# A nanobody against a Bifidobacterium SCP orthologue domain

A valine ended the target's chain, offering a branched hydrophobic side chain at the edge of a site built from helices and loops. The target was a bacterial SCP orthologue domain-containing protein from Bifidobacterium aquikefiri, and the binder was a nanobody. All structures and outcomes here came from computation, with no affinity measured.

Target sequence: MQQWAEGARRMLPAQAGEEERSRFVSPDLPRAVWAMSVRYSLYLLQLRAPGPGVEVRVAPWGAVKILDGPASDPHNLTPPDVIELEPDVWLRLACGITTWSEEKQAGHISAIGERDDLSRLLPLV

Starting nanobody: QVQLVESGGGLVQAEGSLRLSCLVSGDVDRLNLVGWYRQAPGKQREFVARINLFDITLYADSVRGRFTISKDNSKKTLYLQMGSLQPEDTAVYYCRLTFGGDYWGQGTQVTVSS

Folding the sequences together gives this model.
């Protein structure tokens, strides 16, 4: 995750504010750096808020279940609570480069269910 | 048990400078998710600046270009270098650490006279 953070830092000025967050930085880095960073940050999220309630997907590198609540159950027709994010969206949020509301307003967050706001769990680092 | 103690506040003329310090004591290995907030009289507490584990820094637009956040992990100390101070920067400044809990300092008063 450090290599991803360094790549993102190079794209930000030393005095980054709200204008720089609206650039939604996405550094050009090796696939291995993206994969390890996504997996590590999803692990941190699960440690902070364990439970089967909400699935957070960051394709293609990972998914975790978090928060308390009922798991999805196809026998009872209980739909899953799902949040789906692109890897750069997720890693900006995890590092606190952007806020949840900024990414949502930009249309970067796909969420189904009542638990569709992770802002209270972010950033992770 | 974690404690945060701010220092370096005071009275300064407009366009002046101050450097705030925040000493973090207790069971803290590294400074992560540390930042500065401020509260002016009659206003809500607002974000000023923060620095994460990987030295990514972010600033409120009202202070960017004038304030610089930094940290020294060996001294467990968070800093805020404040330049080009204006009367609207007058507030109580708080340091905050949110890793492993949510901890606040007692605050230090900064007063900027015109």

Numbering runs sequentially along each chain, not by an antibody scheme. Initially, the nanobody's CDR1 lay against target P123 and V125, while CDR2 covered the first helix and the C95–I97 stretch. Each mutant was made from the best design so far, the incumbent, and compared with it.

## L33P, I56P and T57L

L33P in CDR1, with I56P and T57L in CDR2, ranked far lower and gave no reliable pose. L33 had rested on target P123 and V125, I56 on A5, R9 and I97, and T57 had hydrogen-bonded to the A14 backbone. Prolines may have distorted the loops, but no edit was isolated.

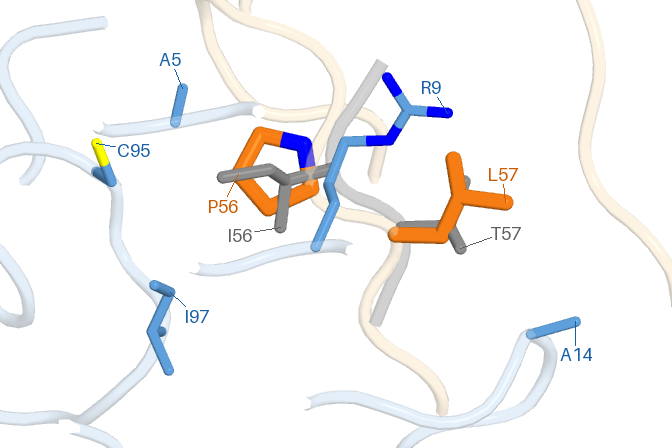
I56P and T57L overlaid on the earlier pose near A5, R9, A14 and I97, with old side chains gray, new ones orange and target residues blue. These views use one predicted model apiece and draw its polar contacts as dashes; the text counts only contacts that most of the models share.

## L53K

L53K in CDR2 came out behind in the prediction. The leucine had only grazed target V125, yet the lysine mutant could not be placed confidently. A charge may have been unwelcome beside that valine.

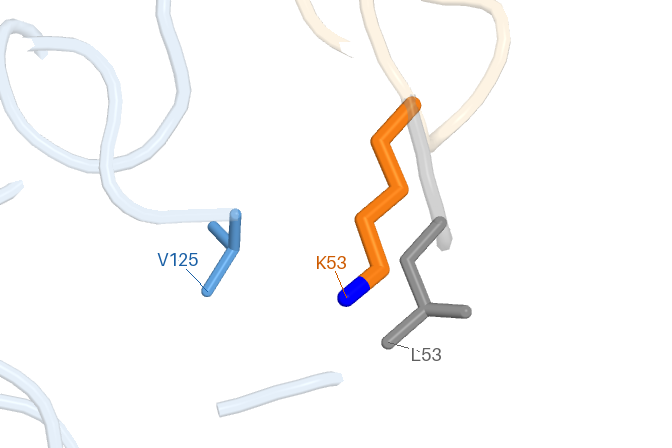
L53K beside target V125.

## F54Y, L58I and G100L

F54Y and L58I in CDR2, with G100L in CDR3, outperformed the start in silico and made the new incumbent. Y54 kept the phenylalanine's packing on target M1, Q2, A5 and V125, and added a backbone hydrogen bond to R9. I58 retained I97 but left A16 and R21, while position 100 had no stable contact either way. Binder N52 gained a hydrogen bond to the V125 backbone. This mutant alone could not apportion the credit.

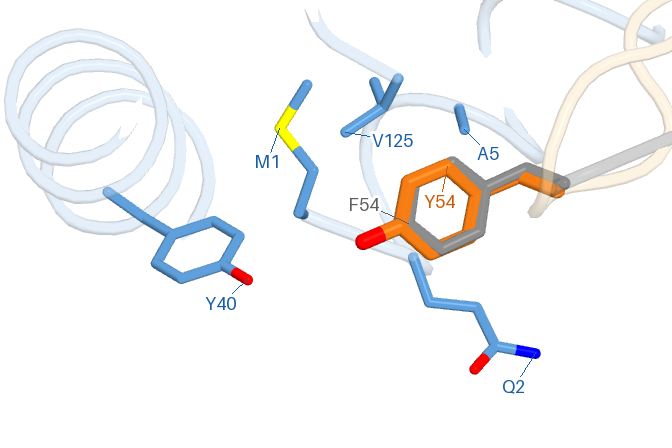
F54Y among target M1, Q2, A5, Y40 and V125.

## Y54I, D55E and I56M

Together, the CDR2 edits Y54I, D55E and I56M were predicted to be very damaging, leaving no credible pose. They replaced the ring between the target's first helix and V125, the aspartate against R9, and the branched side chain on A5, C95 and I97. Any of these could have mattered.

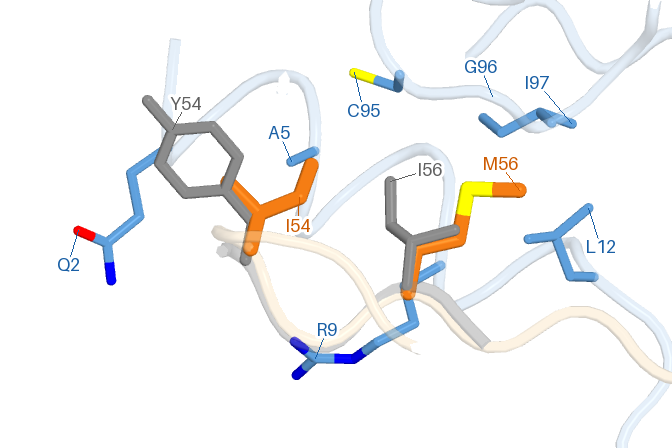
Y54I and I56M overlaid on the earlier pose near target Q2, A5, R9, C95 and I97.

## R30S, Y54F and I58L

R30S in CDR1, with the CDR2 reversions Y54F and I58L, ranked lower. Position 30 stayed clear of the target, and F54 kept the tyrosine's contacts. L58 lost I97 and binder I56 lost A5 and C95, although L33 gained L124 and R50 gained P123. Looser CDR2 packing may have contributed.

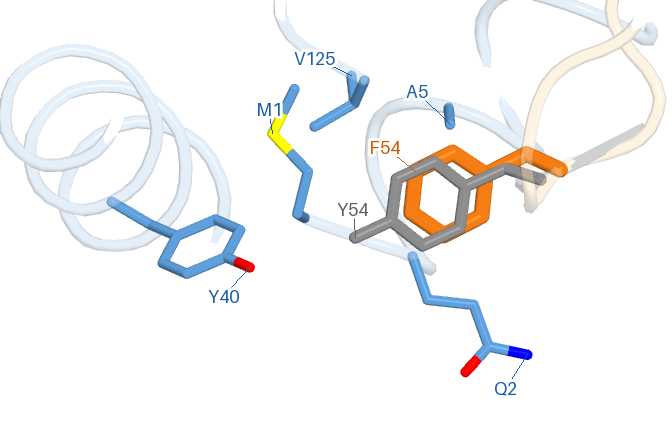
Y54F with target M1, Q2, A5, Y40 and V125.

## D55A

D55A in CDR2 was predicted to be harmful. Aspartate had packed against target R9, which alanine scarcely reached, so lost bulk or charge complementarity was a plausible cause. Binder N52 also lost its bond to V125, and framework R64 approached the like-charged target R23.

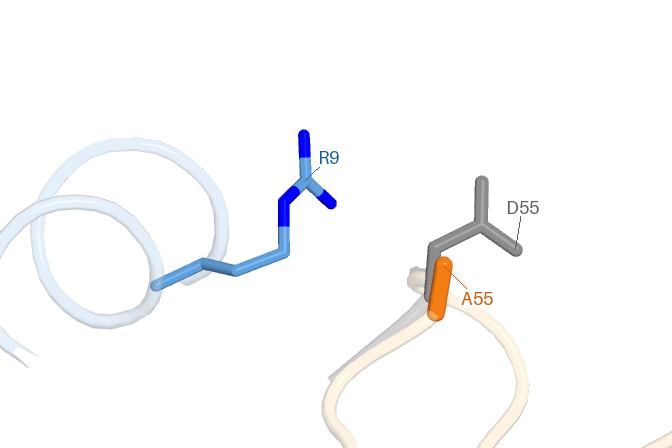
D55A next to target R9.

## R50M, D55Q and I58F

R50M, D55Q and I58F, all in CDR2, underperformed badly in silico, with no dependable pose. Methionine could not reproduce R50's hydrogen bond to the target G96 backbone, glutamine removed the negative charge beside R9, and phenylalanine added bulk at I97. Their effects could not be separated.

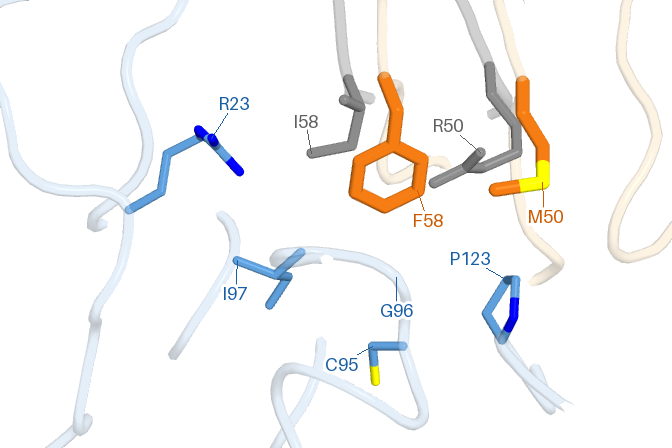
I58F and R50M near target R23, G96, I97 and P123.

## L33M, N52R and D55E

L33M in CDR1, with N52R and D55E in CDR2, came out far behind in the prediction, and its placement was uncertain. L33 and N52 had both packed on target V125, and D55 on R9. All the replacements were longer, so crowding was possible.

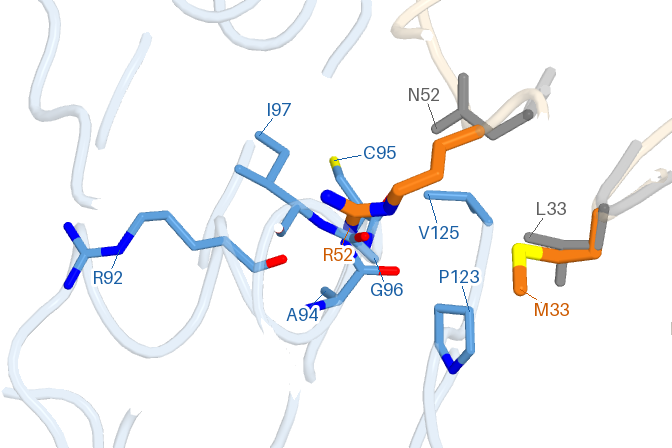
N52R and L33M overlaid on the earlier pose near target C95, G96, P123 and V125.

## L53F

L53F in CDR2 ranked lower. The ring merely brushed target V125, as leucine had, so the contacts did not explain the decline.

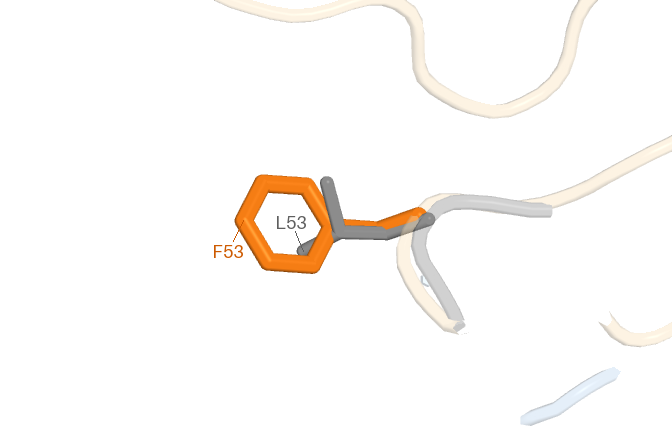
L53F, with no target residue near enough to draw.

## Y54F

On its own, the CDR2 reversion Y54F underperformed in silico. F54 kept the packing on target M1, Q2, A5 and V125 and the backbone bond to R9, while binder R64 drew near target R23. The comparison favored tyrosine, though no contact revealed a role for its hydroxyl.

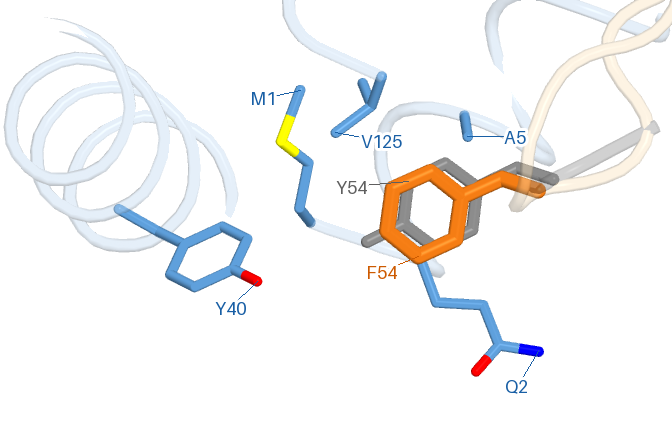
Y54F amid target M1, Q2, A5, Y40 and V125.

## N32L, R50F and D55L

N32L in CDR1, with R50F and D55L in CDR2, was predicted to be severely harmful, and no convincing pose emerged. Hydrophobic side chains replaced polar ones at target V125, G96 and R9, respectively. Losing R50's hydrogen bond was one possible cause among several.

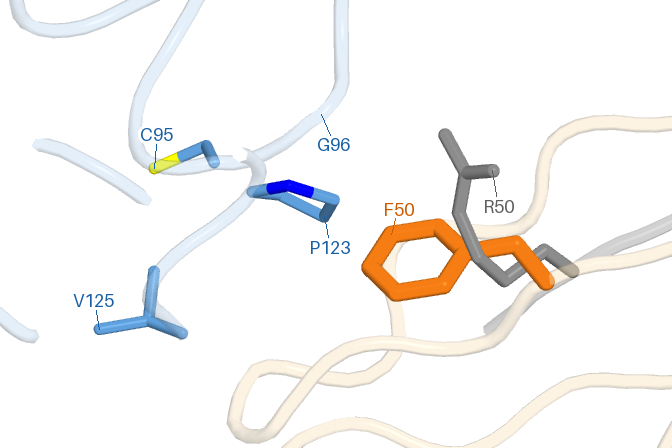
R50F near target C95, G96, P123 and V125.

## L33K

L33K in CDR1 ranked far lower, without a trustworthy pose. Leucine had packed on target P123 and V125, nonpolar neighbors that probably could not compensate for burying a charge.

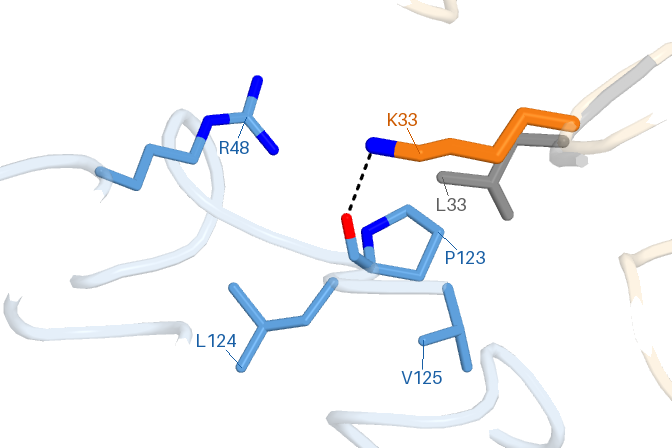
L33K near target R48, P123, L124 and V125.

## T98Q

T98Q in CDR3 was predicted to be strongly advantageous and became the incumbent. Threonine had skimmed target R48 and glutamine only skimmed P123, but the pose shifted. Binder R50 traded its bond to the G96 backbone for one to I97 and formed a salt bridge with E102. Binder L53 settled onto V125, while L33 lost its packing there and N52 its hydrogen bond. The benefit probably came from this rearrangement.

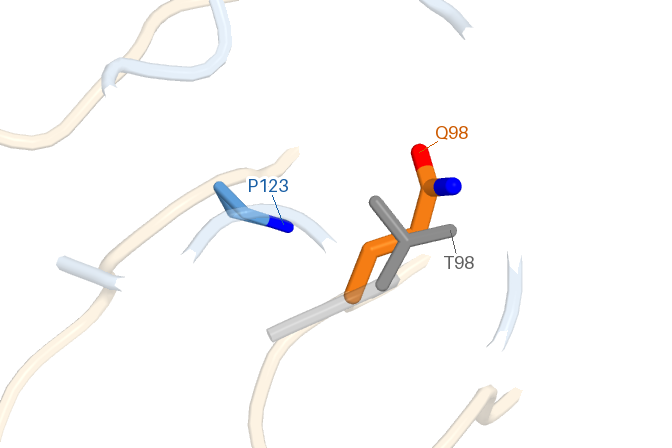
T98Q near target P123, with the old binder laid onto the new pose.

## F99A

F99A in CDR3 came out far behind in the prediction. The ring had covered target L124 and V125, whereas alanine packed only on P123. Binder N32 exchanged packing on V125 for a hydrogen bond to its backbone, and L33 and N52 gained target T99 and G96, respectively. These apparently could not replace the hydrophobic cover.

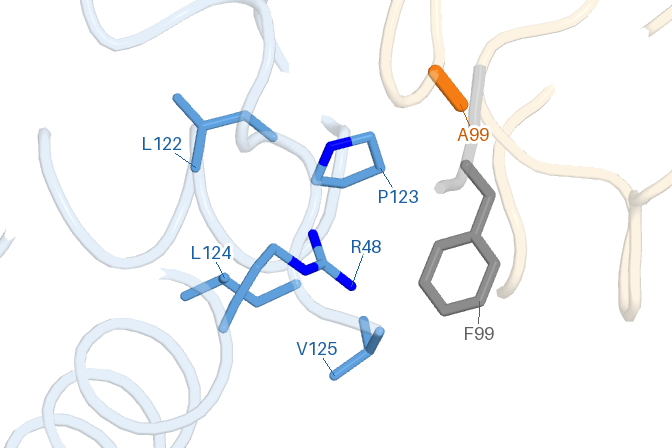
F99A beside target P123, L124 and V125.

## Y54I

Alone, Y54I in CDR2 was predicted to be highly damaging and yielded no reliable pose. Tyrosine had spanned target Q2, A5, C95 and V125, a reach that the shorter, branched isoleucine probably lacked.

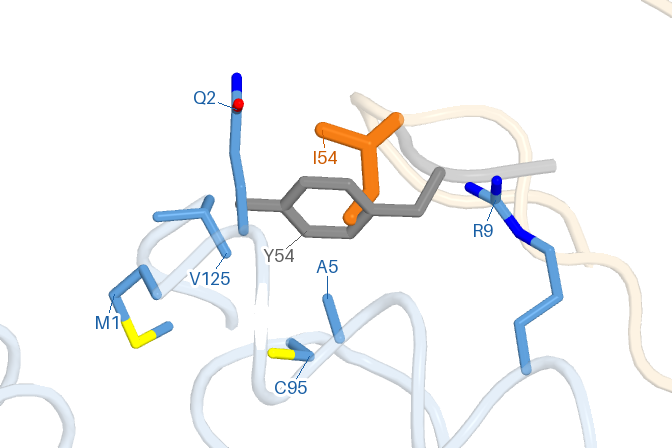
Y54I among target Q2, A5, C95 and V125.

## Y59K

Y59K in CDR2 ranked far lower. Y59 had made a backbone hydrogen bond to target R23, which K59 hardly touched. Since that bond needed no ring, the cause may have been indirect, through altered loop support or repulsion from the arginine.

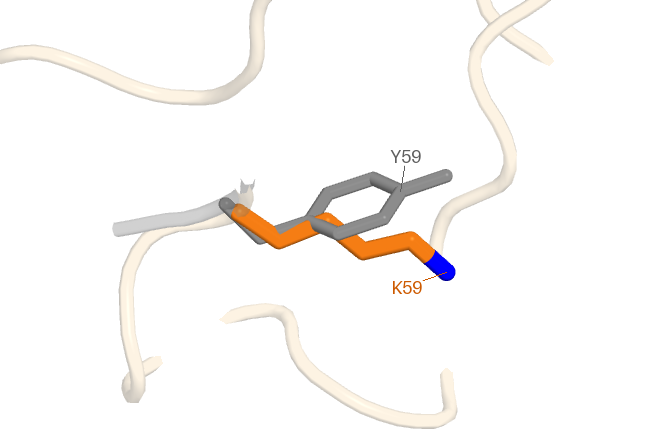
Y59K, with no target residue close enough to show.

## Q98Y

Q98Y in CDR3 underperformed by a wide margin in silico. Where glutamine had grazed target P123, tyrosine hydrogen-bonded to the R120 backbone, and the pose moved again. Binder R50 returned to G96, losing I97 and the E102 salt bridge, while L33 and N52 packed on V125 in place of L53. The new bond seemingly did not repay those losses.

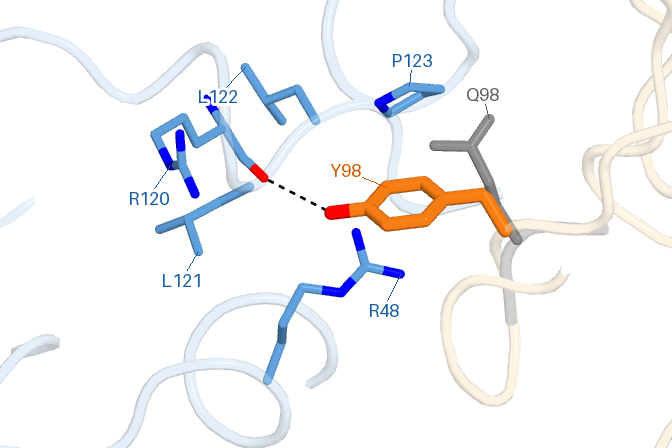
Q98Y near target R48, R120 and P123, with the old binder laid onto the new pose.

## What this target wants from a binder

The best design carried F54Y, L58I, T98Q and G100L. It ranked far above the start, with a confidently modelled interface.

Final nanobody: QVQLVESGGGLVQAEGSLRLSCLVSGDVDRLNLVGWYRQAPGKQREFVARINLYDITIYADSVRGRFTISKDNSKKTLYLQMGSLQPEDTAVYYCRLQFLGDYWGQGTQVTVSS

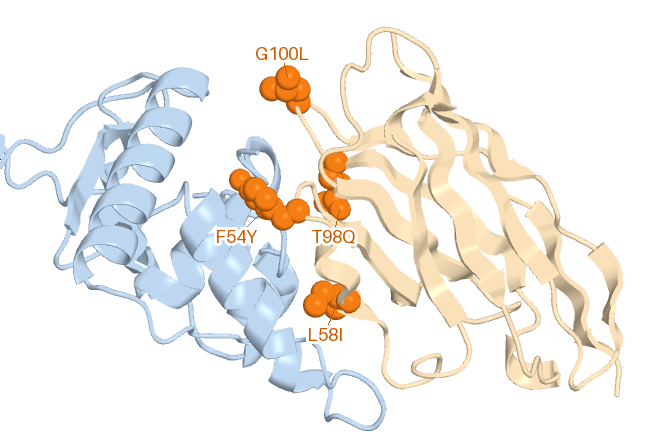
The final complex, with the target pale blue, the binder pale orange and side chains that differ from the start as orange spheres.

The predictions favored hydrophobic cover for the target's tail: binder L33 on P123, L53 on V125, and F99 on L124 and V125. At binder position 54 they preferred an aromatic ring linking the first helix to V125, with tyrosine ahead of phenylalanine. Glutamine was the best residue tried at 98, apparently because its pose let binder R50 reach target I97 and E102.

Binder I56 on R9 and I97, I58 and Y59 at R23, and framework R64 along Q15–E18 extended the modelled interface. The individual value of R50, I56, I58, R64 and L100 remained untested.

The predictions argued against lysine at binder positions 33, 53 or 59, aromatic rings at 53 or 98, and trimming D55 or F99 to alanine. Above all, they favored keeping the rings at 54, 59 and 99, the leucine at 33 and the glutamine at 98.